# Interface mutations in a minibinder against a phBC6A51 family protein

The target was a phBC6A51 family helix-turn-helix protein from Clostridium, with the sequence: MTKLETLTQQEQDFIYEVSRKFITGKSMDKIAEEIGISRRTAFNWAKKFKELIQEQKVEEFSTIEDKVLSVSNELLGSNKLGDRLKGAELYFKTADILQKRAESKPKANKELNTEDILRELGL

The starting design was a 79-residue minibinder: SDEEEEEREIRRIAQEIRMARRIIQILKRLLRQLRASGGSDKEDRRDIRRIRDLLNKGAKLLKKFIRRYRREMRRMRRS

The two are predicted to dock like this:
Amino acid sequence: MTKLETLTQQEQDFIYEVSRKFITGKSMDKIAEEIGISRRTAFNWAKKFKELIQEQKVEEFSTIEDKVLSVSNELLGSNKLGDRLKGAELYFKTADILQKRAESKPKANKELNTEDILRELGL
Amino acid sequence: SDEEEEEREIRRIAQEIRMARRIIQILKRLLRQLRASGGSDKEDRRDIRRIRDLLNKGAKLLKKFIRRYRREMRRMRRS
């Protein structure tokens, strides 16, 4: 069984950077360049480490709330209107993503019906 | 345990509600300030529109968070 810790540092850095693409917006080409691997190697590693990347992505997403709140609070405290609007926008975009992930999880049907909730909210 | 996980989820939703309410209040204050300072030039009108859009998005998210919070509270109480 492959654990993240048993991989080379270069492989670990790749998994970490790919798992954070949804935050950073970096392309696969940019990640490959920064790590020092070819585009072909990056593609092969994305396939090879698919499960580890997904596991790391879940871990990164679970910690993102604290980071978003910290960045949003800093921006909201700025004396510049533009920064405060960026802080609000960052929080709402991230919170919307987190809410949509929660709505898509399998749930017990005793009191909840995800499809009804989405319909009620016009989604 | 399932109970500890459920309690953590409820606390997360409560934190999201508090944060959303705080941001909405900040946006309302900014809107009032822009309108009080004239609010008639091109840059101010753009900022006012942006704040209104953000308030609308925030209100929709807050409604979702509150509804989800109520569901999770009912589930924990097993009513």
């Amino acid at each position: 069984m492959t654990k993240l810790e048993t991989l080379t540092q270069q492989e670990q850095d790749f998994i970490y950077e790919v798992s954070r693409k949804f935050i950073t917006g970096k392309s696969m080409d940019k990640i490959a360049e920064e790590i020092g691997i070819s585009r072909r190697t990056a593609f092969n590693w994305a396939k090879k480490f698919k499960e580890l990347i997904q596991e790391q992505k879940v871990e990164e997403f679970s910690t993102i709330e604290d980071k978003v709140l910290s960045v949003s609070n800093e921006l909201l405290g700025s004396n510049k209107l533009g920064d405060r609007l960026k802080g609000a926008e960052l929080y709402f975009k991230t919170a919307d993503i987190l809410q949509k992930r929660a709505e898509s999880k399998p749930k017990a049907n005793k009191e909840l019906n995800t499809e009804d909730i989405l319909r009620e909210l016009g989604l | 345990s399932d109970e500890e996980e459920e309690e953590r989820e409820i606390r997360r939703i409560a934190q999201e509600i508090r944060m959303a309410r705080r941001i909405i209040q900040i946006l309302k204050r900014l809107l009032r300030q822009l309108r009080a300072s004239g609010g008639s030039d091109k840059e101010d009108r753009r900022d006012i529109r942006r704040i209104r859009d953000l308030l609308n998005k925030g209100a929709k998210l807050l409604k979702k968070f509150i509804r989800r919070y109520r569901r999770e509270m009912r589930r924990m109480r097993r009513s």

All structures and binding effects described here were inferred by computation, and none was observed experimentally.

The site lay mostly on target helices, along a hydrophobic strip formed by Leu69, Leu76, Leu81, Leu85, Ala88, Tyr91, Phe92 and Ala95 and bordered by Glu65, Glu89, Asp96 and Gln99. The binder covered it with two helices, the first presenting residues such as Met19, Ile23 and Leu27, and the second Ile51, Leu54, Leu61 and Phe65. Each variant was built from and compared with the current lead, meaning the best design so far, which at first was the starting design.

## The Gln99 rim and the aromatic centre

Carrying the mutations lysine 64 to arginine and arginine 67 to alanine, both on binder helix 2, the modelled complex appeared about as stable as that of the starting design. Lys64 had rested against target Gln99, whereas Arg64 formed a salt bridge with target Asp96. Position 67 had no lasting contact with either side chain, and the pair was not kept.

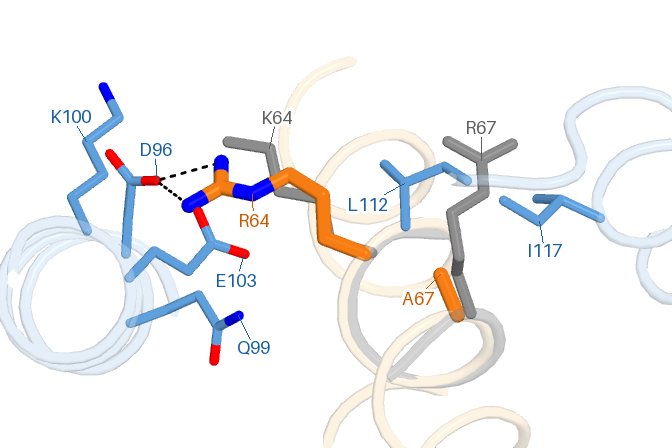
Lysine 64 to arginine and arginine 67 to alanine, with old side chains in gray, new ones in orange, and target residues including Asp96, Gln99 and Glu103 in blue. Each close-up shows one of several predicted models, with close polar atoms joined by dashes; only those that persist from model to model count as bonds in the text.

Versus the current lead, the variant combining alanine 20 to arginine with isoleucine 23 to tryptophan was predicted to be the weaker binder. On helix 1, Ala20 had only grazed target Tyr91, while Ile23 had nestled among target Leu76, Ala88, Tyr91 and Phe92. The variant could not be placed reliably, so its contacts were unknown. A bulky ring in an enclosed space, a charge beside the aromatic surface, or both could have been responsible.

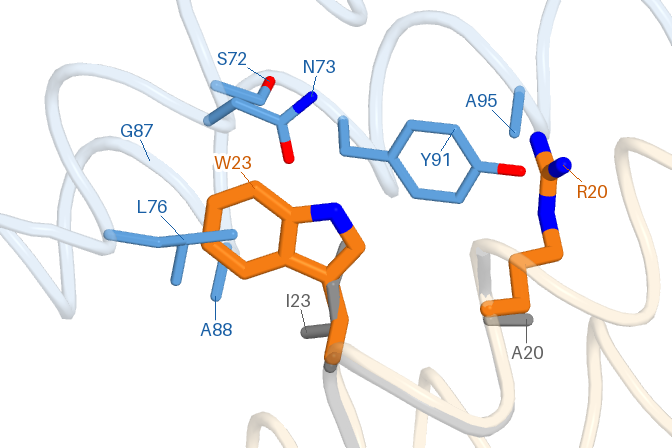
Alanine 20 to arginine and isoleucine 23 to tryptophan, near target Leu76, Ala88, Tyr91 and Ala95.

Given lysine 64 to leucine, binding was expected to be essentially unaltered. Leucine lay against target Gln99 as lysine had, which suggested that this rim contact did not need a positive charge. The starting design remained the lead.

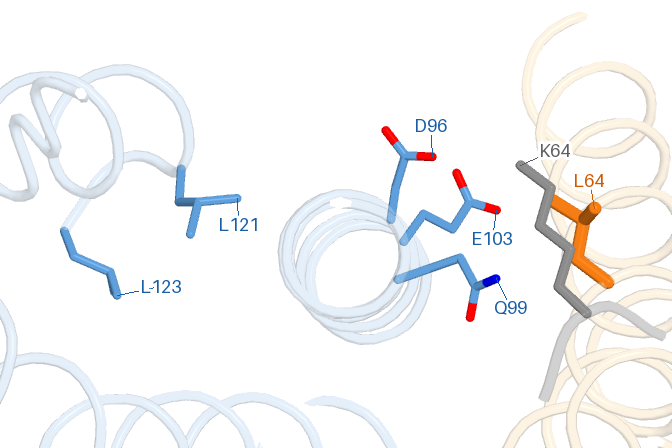
Lysine 64 to leucine, beside target Asp96, Gln99 and Glu103.

The variant with glutamate 16 to alanine and leucine 54 to isoleucine was computed to bind about as tightly as the current lead. Ala16 removed a negative charge near target Glu65 and preserved a backbone hydrogen bond to target Tyr91. Ile54, like the leucine, met target Leu85, Glu89 and Phe92, while binder Arg68 lost its hydrogen bond to target Gln99. The mutations may each have been neutral or may have offset one another, and neither was retained.

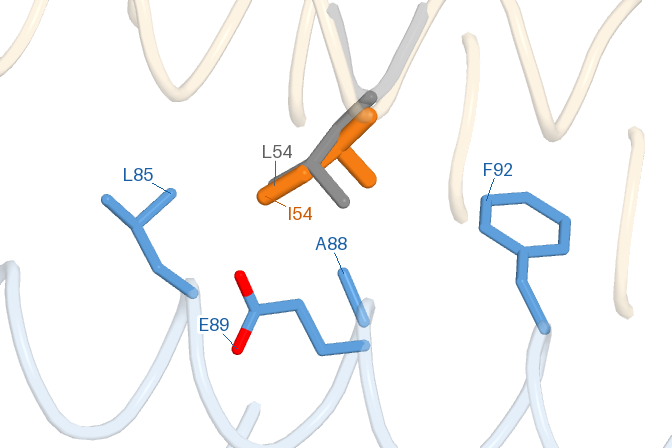
Leucine 54 to isoleucine, among target Leu85, Ala88, Glu89 and Phe92.

The mutation isoleucine 23 to methionine was classed in the prediction as affinity-reducing. Whereas isoleucine had fitted against target Leu76, Ala88, Tyr91 and Phe92, the methionine variant had no dependable bound arrangement. Methionine is also hydrophobic, but it is longer and more flexible. The pocket therefore seemed to prefer a compact, branched shape, a reading consistent with the earlier variant containing Trp23.

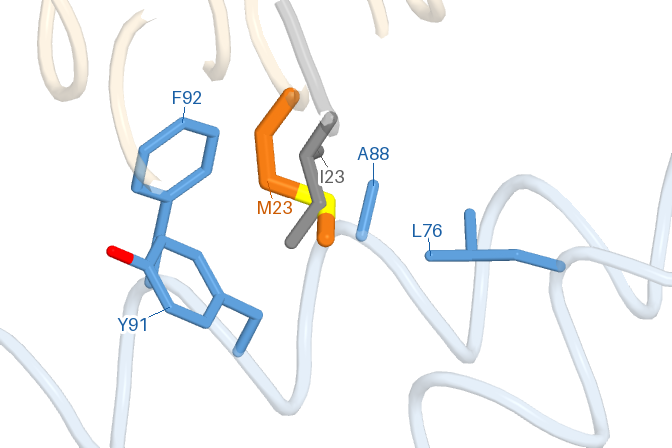
Isoleucine 23 to methionine, with target Leu76, Ala88, Tyr91 and Phe92.

Next to the current lead, the variant with lysine 64 to arginine alone was predicted to bind about equally well. Contact with target Gln99 again gave way to a salt bridge with target Asp96. Exposed ion pairs compete with water and often contribute little, which may explain the result. Lys64 stayed.

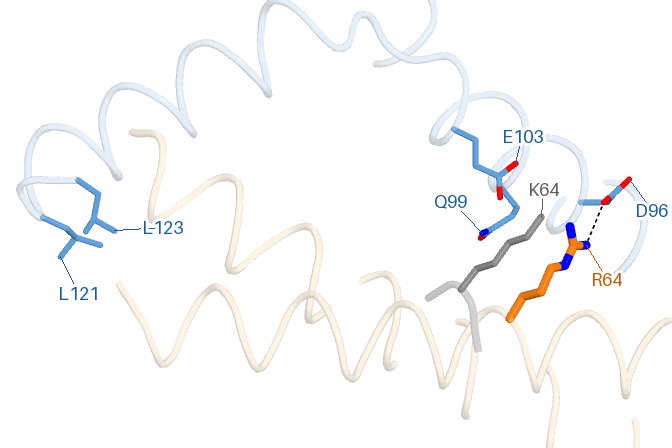
Lysine 64 to arginine, near target Asp96, Gln99 and Glu103.

## Around Tyr91 and Phe92, and along helix 1

Carrying alanine 20 to leucine, the modelled complex appeared more stable than that of the current lead. Alanine had scarcely reached target Tyr91, but leucine settled against both Tyr91 and Phe92, and the binder shifted on the target. The larger aliphatic side chain probably buried aromatic surface that a methyl group had left uncovered. This variant became the lead.

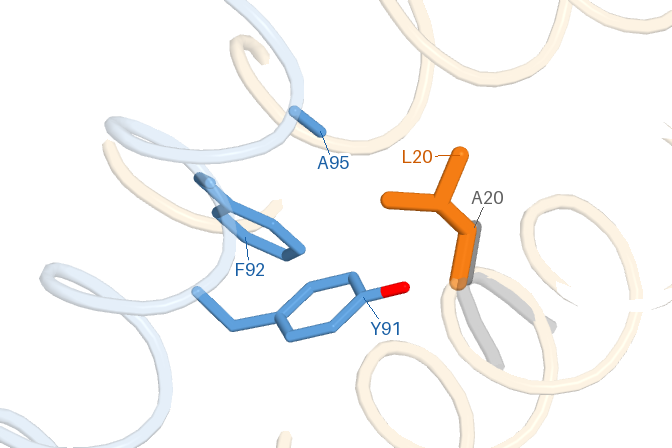
Alanine 20 to leucine, facing target Tyr91, Phe92 and Ala95.

Versus this new lead, the glutamate 9 to alanine variant was predicted to be a similarly good binder. Position 9, early in helix 1, had no persistent partner on the target before or after. Elsewhere, binder Arg29 came near the like-charged target Arg84 without evident cost. The mutation was not carried forward.

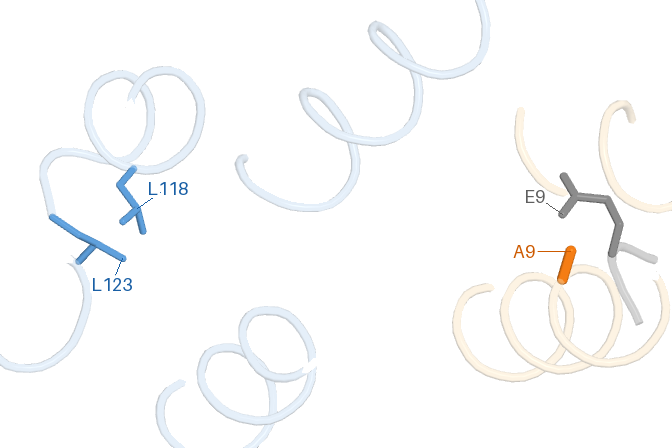
Glutamate 9 to alanine, with target Leu118 and Leu123.

Given lysine 57 to phenylalanine together with phenylalanine 65 to valine, binding was expected to improve. On helix 2, Lys57 had only brushed target Phe92, whereas Phe57 lay against both Phe92 and Asp96. Phe65 had covered target Ala95 and Gln99, but the smaller valine hardly reached Gln99, which binder Leu61 now contacted. An aromatic ring beside target Phe92 was a plausible source of the gain, although neither mutation was tested alone. Both joined Leu20 in the current lead.

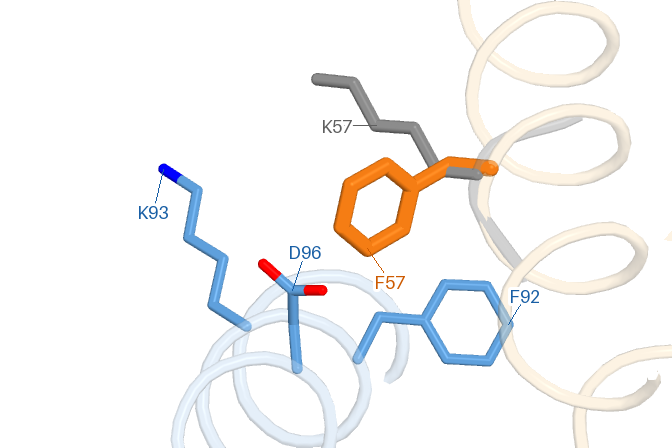
Lysine 57 to phenylalanine, beside target Phe92, Lys93 and Asp96.

The complex between the target and the leucine 20 to tryptophan variant was computed to be far less tightly bound than that of the current lead. Leucine had sat against target Tyr91 and Phe92, and with tryptophan no trustworthy placement emerged. Since leucine had outperformed alanine, the space appeared to reward a medium-sized side chain while lacking room for an indole ring.

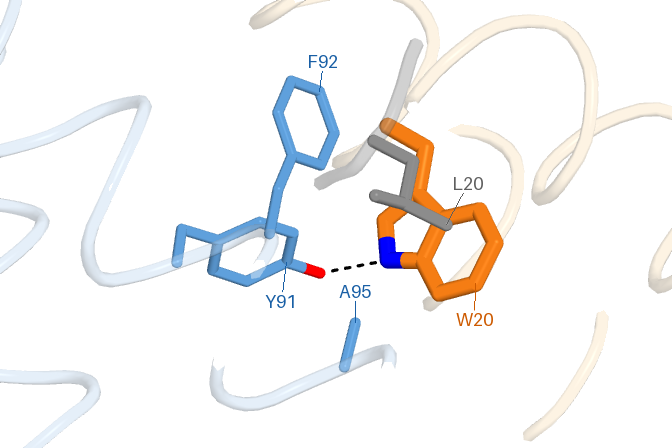
Leucine 20 to tryptophan, with target Tyr91, Phe92 and Ala95.

The mutation lysine 28 to isoleucine was predicted to be affinity-neutral. Lys28, on helix 1, had made no sustained contact, and isoleucine merely skimmed Leu118 and Leu123 near the target's C terminus. Such a glancing approach probably buried too little surface to matter, and the lead was unchanged.

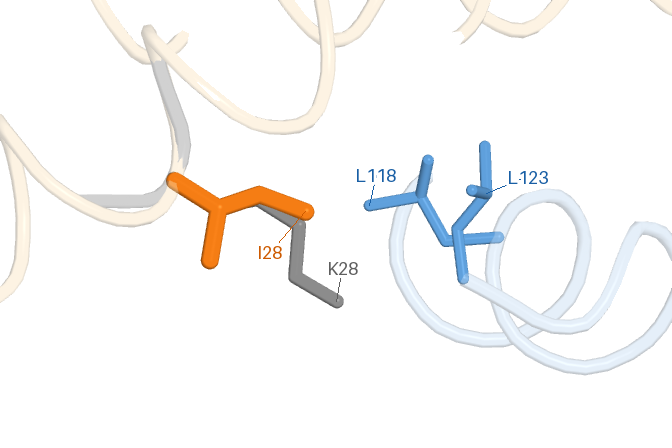
Lysine 28 to isoleucine, near target Leu118 and Leu123.

## The Asp96, Glu65 and Leu85 flanks

Next to the current lead, the variant with lysine 28 to arginine and leucine 61 to glutamine was predicted to bind far worse. Leu61 had been seated among target Phe92, Ala95, Asp96 and Gln99, while Lys28 had lacked a regular partner. No reliable complex was obtained for the variant. A polar amide in place of a well-packed leucine was the likelier cause, because position 28 had tolerated a less conservative mutation, but the two effects were not separated.

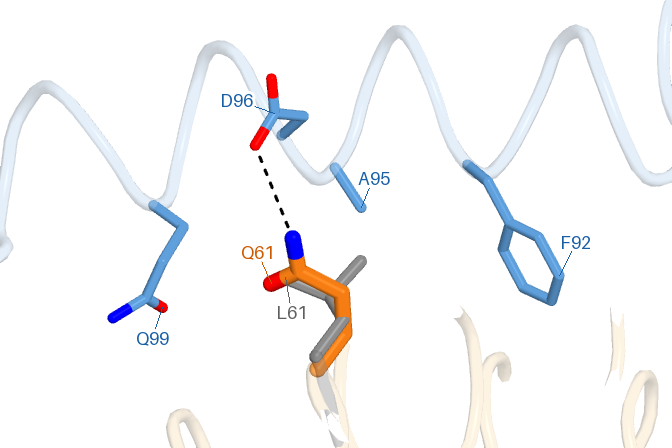
Leucine 61 to glutamine, among target Phe92, Ala95, Asp96 and Gln99.

Carrying glutamate 16 to arginine, the complex appeared more stable in the model than that of the current lead. Glu16 had made only faint contact with target Tyr91 and Leu98. Arg16 lay along target Leu98 and Glu65 and formed a salt bridge with the latter. Binder Arg22 also gained a hydrogen bond to target Asn73, and binder Val65 closed onto target Gln99 as binder Arg68 lost its contacts there.

Removing the acid with alanine had brought no gain earlier, albeit in a double mutant of the starting design. The benefit therefore probably came from what arginine added, namely a complementary charge on a chain long enough to pack. Arg16 was carried forward.

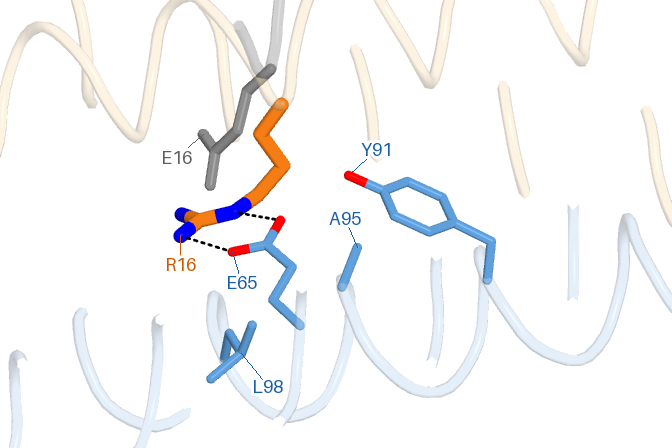
Glutamate 16 to arginine, with target Glu65, Tyr91, Ala95 and Leu98.

Versus the updated lead, the isoleucine 51 to tyrosine variant was predicted to be much the weaker binder. Tyrosine kept the contact with target Leu85 and added a hydrogen bond to the backbone of target Leu81, while binder Asp47 lost its contact with Leu81. These changes did not readily explain so large a loss. The ring may have crowded this end of helix 2, at a cost that the new hydrogen bond could not repay.

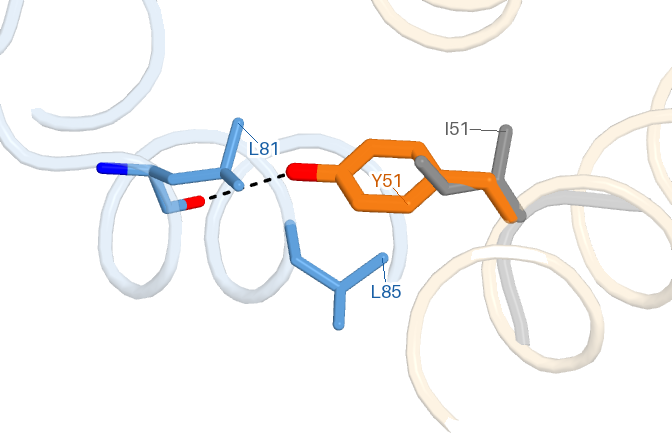
Isoleucine 51 to tyrosine, beside target Leu81 and Leu85.

Given leucine 61 to arginine and arginine 67 to glutamate, binding was expected to be greatly diminished. Arg61 formed a salt bridge with target Asp96 but gave up the leucine's contacts with target Phe92, Ala95 and Gln99. Binder Val65 also left Gln99, although binder Leu20 and Phe57 reached target Ala95 and Lys93, respectively. Position 67 remained unengaged. As with glutamine, lost hydrophobic packing at position 61 was the more plausible explanation, though the charge reversal at 67 could have contributed.

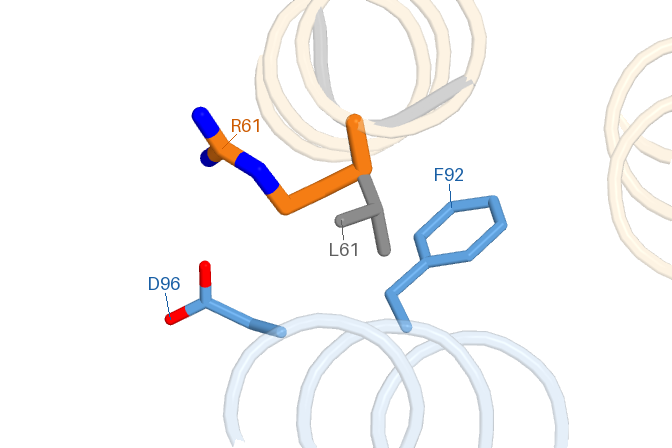
Leucine 61 to arginine, with target Phe92 and Asp96.

## From the aromatic centre to the far end of helix 2

The leucine 20 to isoleucine variant was computed to bind about as tightly as the current lead. Isoleucine preserved the contacts with target Tyr91 and Phe92. Binder Lys64 gained a salt bridge with target Asp96, while binder Leu54 and Leu61 parted from target Phe92 and Gln99, respectively. Size and hydrophobicity seemed to matter more than branching at position 20, and leucine was retained.

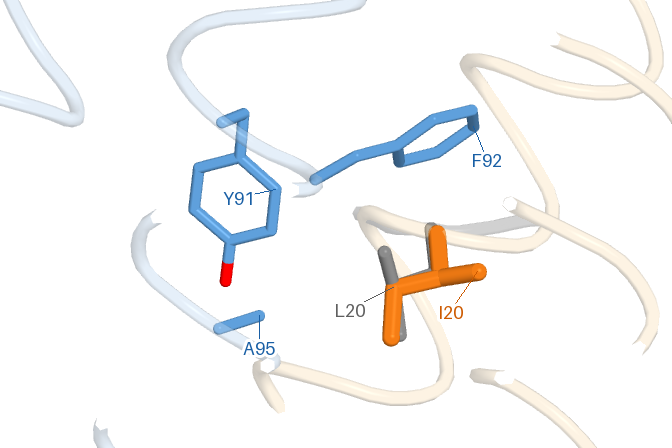
Leucine 20 to isoleucine, facing target Tyr91, Phe92 and Ala95.

The mutation tyrosine 69 to histidine was classed by the model as affinity-neutral. Neither side chain engaged the target consistently. Binder Arg21 met target Leu123, and binder Arg68 left target Ala102 to contact Gln99 and hydrogen-bond to the backbone of Leu98. These peripheral adjustments brought no net predicted advantage, so Tyr69 stayed.

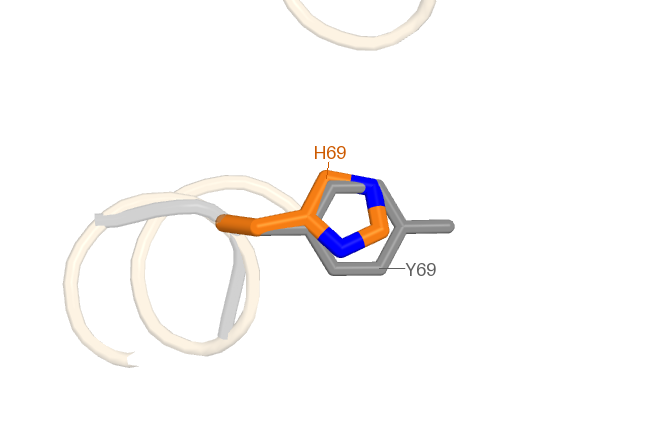
Tyrosine 69 to histidine, with no target residue near enough to be drawn.

Next to the current lead, the variant combining lysine 64 to arginine with tyrosine 69 to histidine was predicted to bind about equally well. Arg64 once more exchanged target Gln99 for a salt bridge with Asp96, and His69 found no steady partner. Binder Arg21, Lys60 and Arg68 picked up contacts with target Leu123, Ile117 and Gln99, respectively. Mutations that had appeared neutral separately thus remained so together, and they were not adopted.

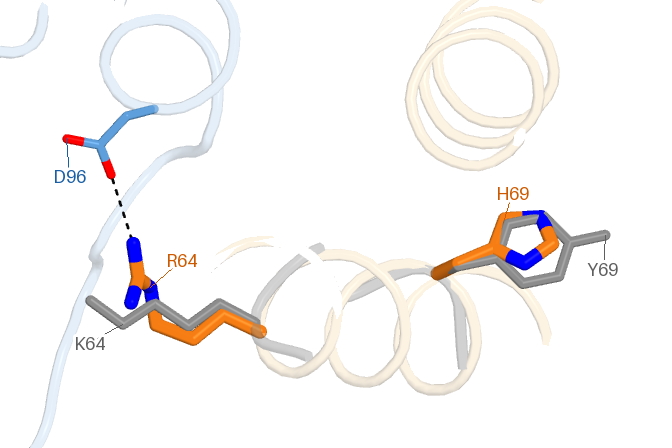
Lysine 64 to arginine and tyrosine 69 to histidine, with target Asp96.

## The interface as a whole

The best design overall carried glutamate 16 to arginine, alanine 20 to leucine, lysine 57 to phenylalanine and phenylalanine 65 to valine. It was predicted to bind far better than the starting design, and its interface was modelled with confidence.

Its sequence was: SDEEEEEREIRRIAQRIRMLRRIIQILKRLLRQLRASGGSDKEDRRDIRRIRDLLNFGAKLLKKVIRRYRREMRRMRRS

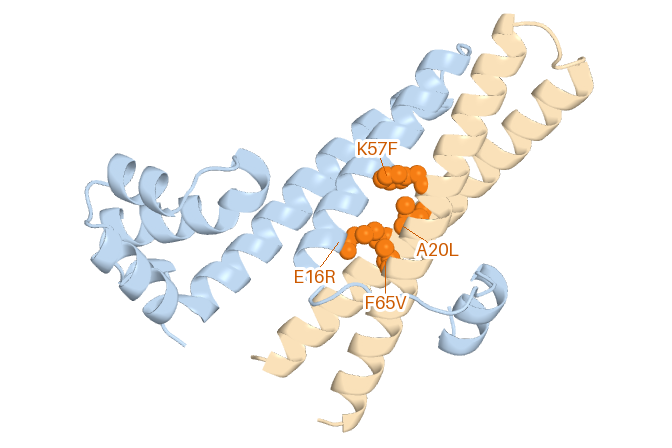
The whole final complex, with the target in pale blue, the binder in pale orange, and side chains that differ from the start as orange spheres.

The predictions favored a binder that enclosed target Tyr91 and Phe92 with closely fitted hydrophobic side chains: leucine or isoleucine at position 20, isoleucine at 23 and, on the evidence of double mutants, leucine at 61. Phe57 and Val65 were favored as a pair. On the flanks, isoleucine at 51 suited target Leu85, and arginine at 16 complemented target Glu65. Binder Met19, Leu27, Leu30, Leu34 and Leu54 extended the hydrophobic face, and Arg50 paired with target Glu89, although none of these was tested individually.

The predictions disfavored tryptophan at 20, methionine at 23 and tyrosine at 51, as well as the double mutants that placed arginine at 20 with tryptophan at 23, or a polar or charged residue at 61. The mutations tried at peripheral positions 9, 64 and 69, like isoleucine at 28, made little difference. A new salt bridge or hydrogen bond was not sufficient in itself, and the predicted gains came in variants that also added well-fitted packing against the target.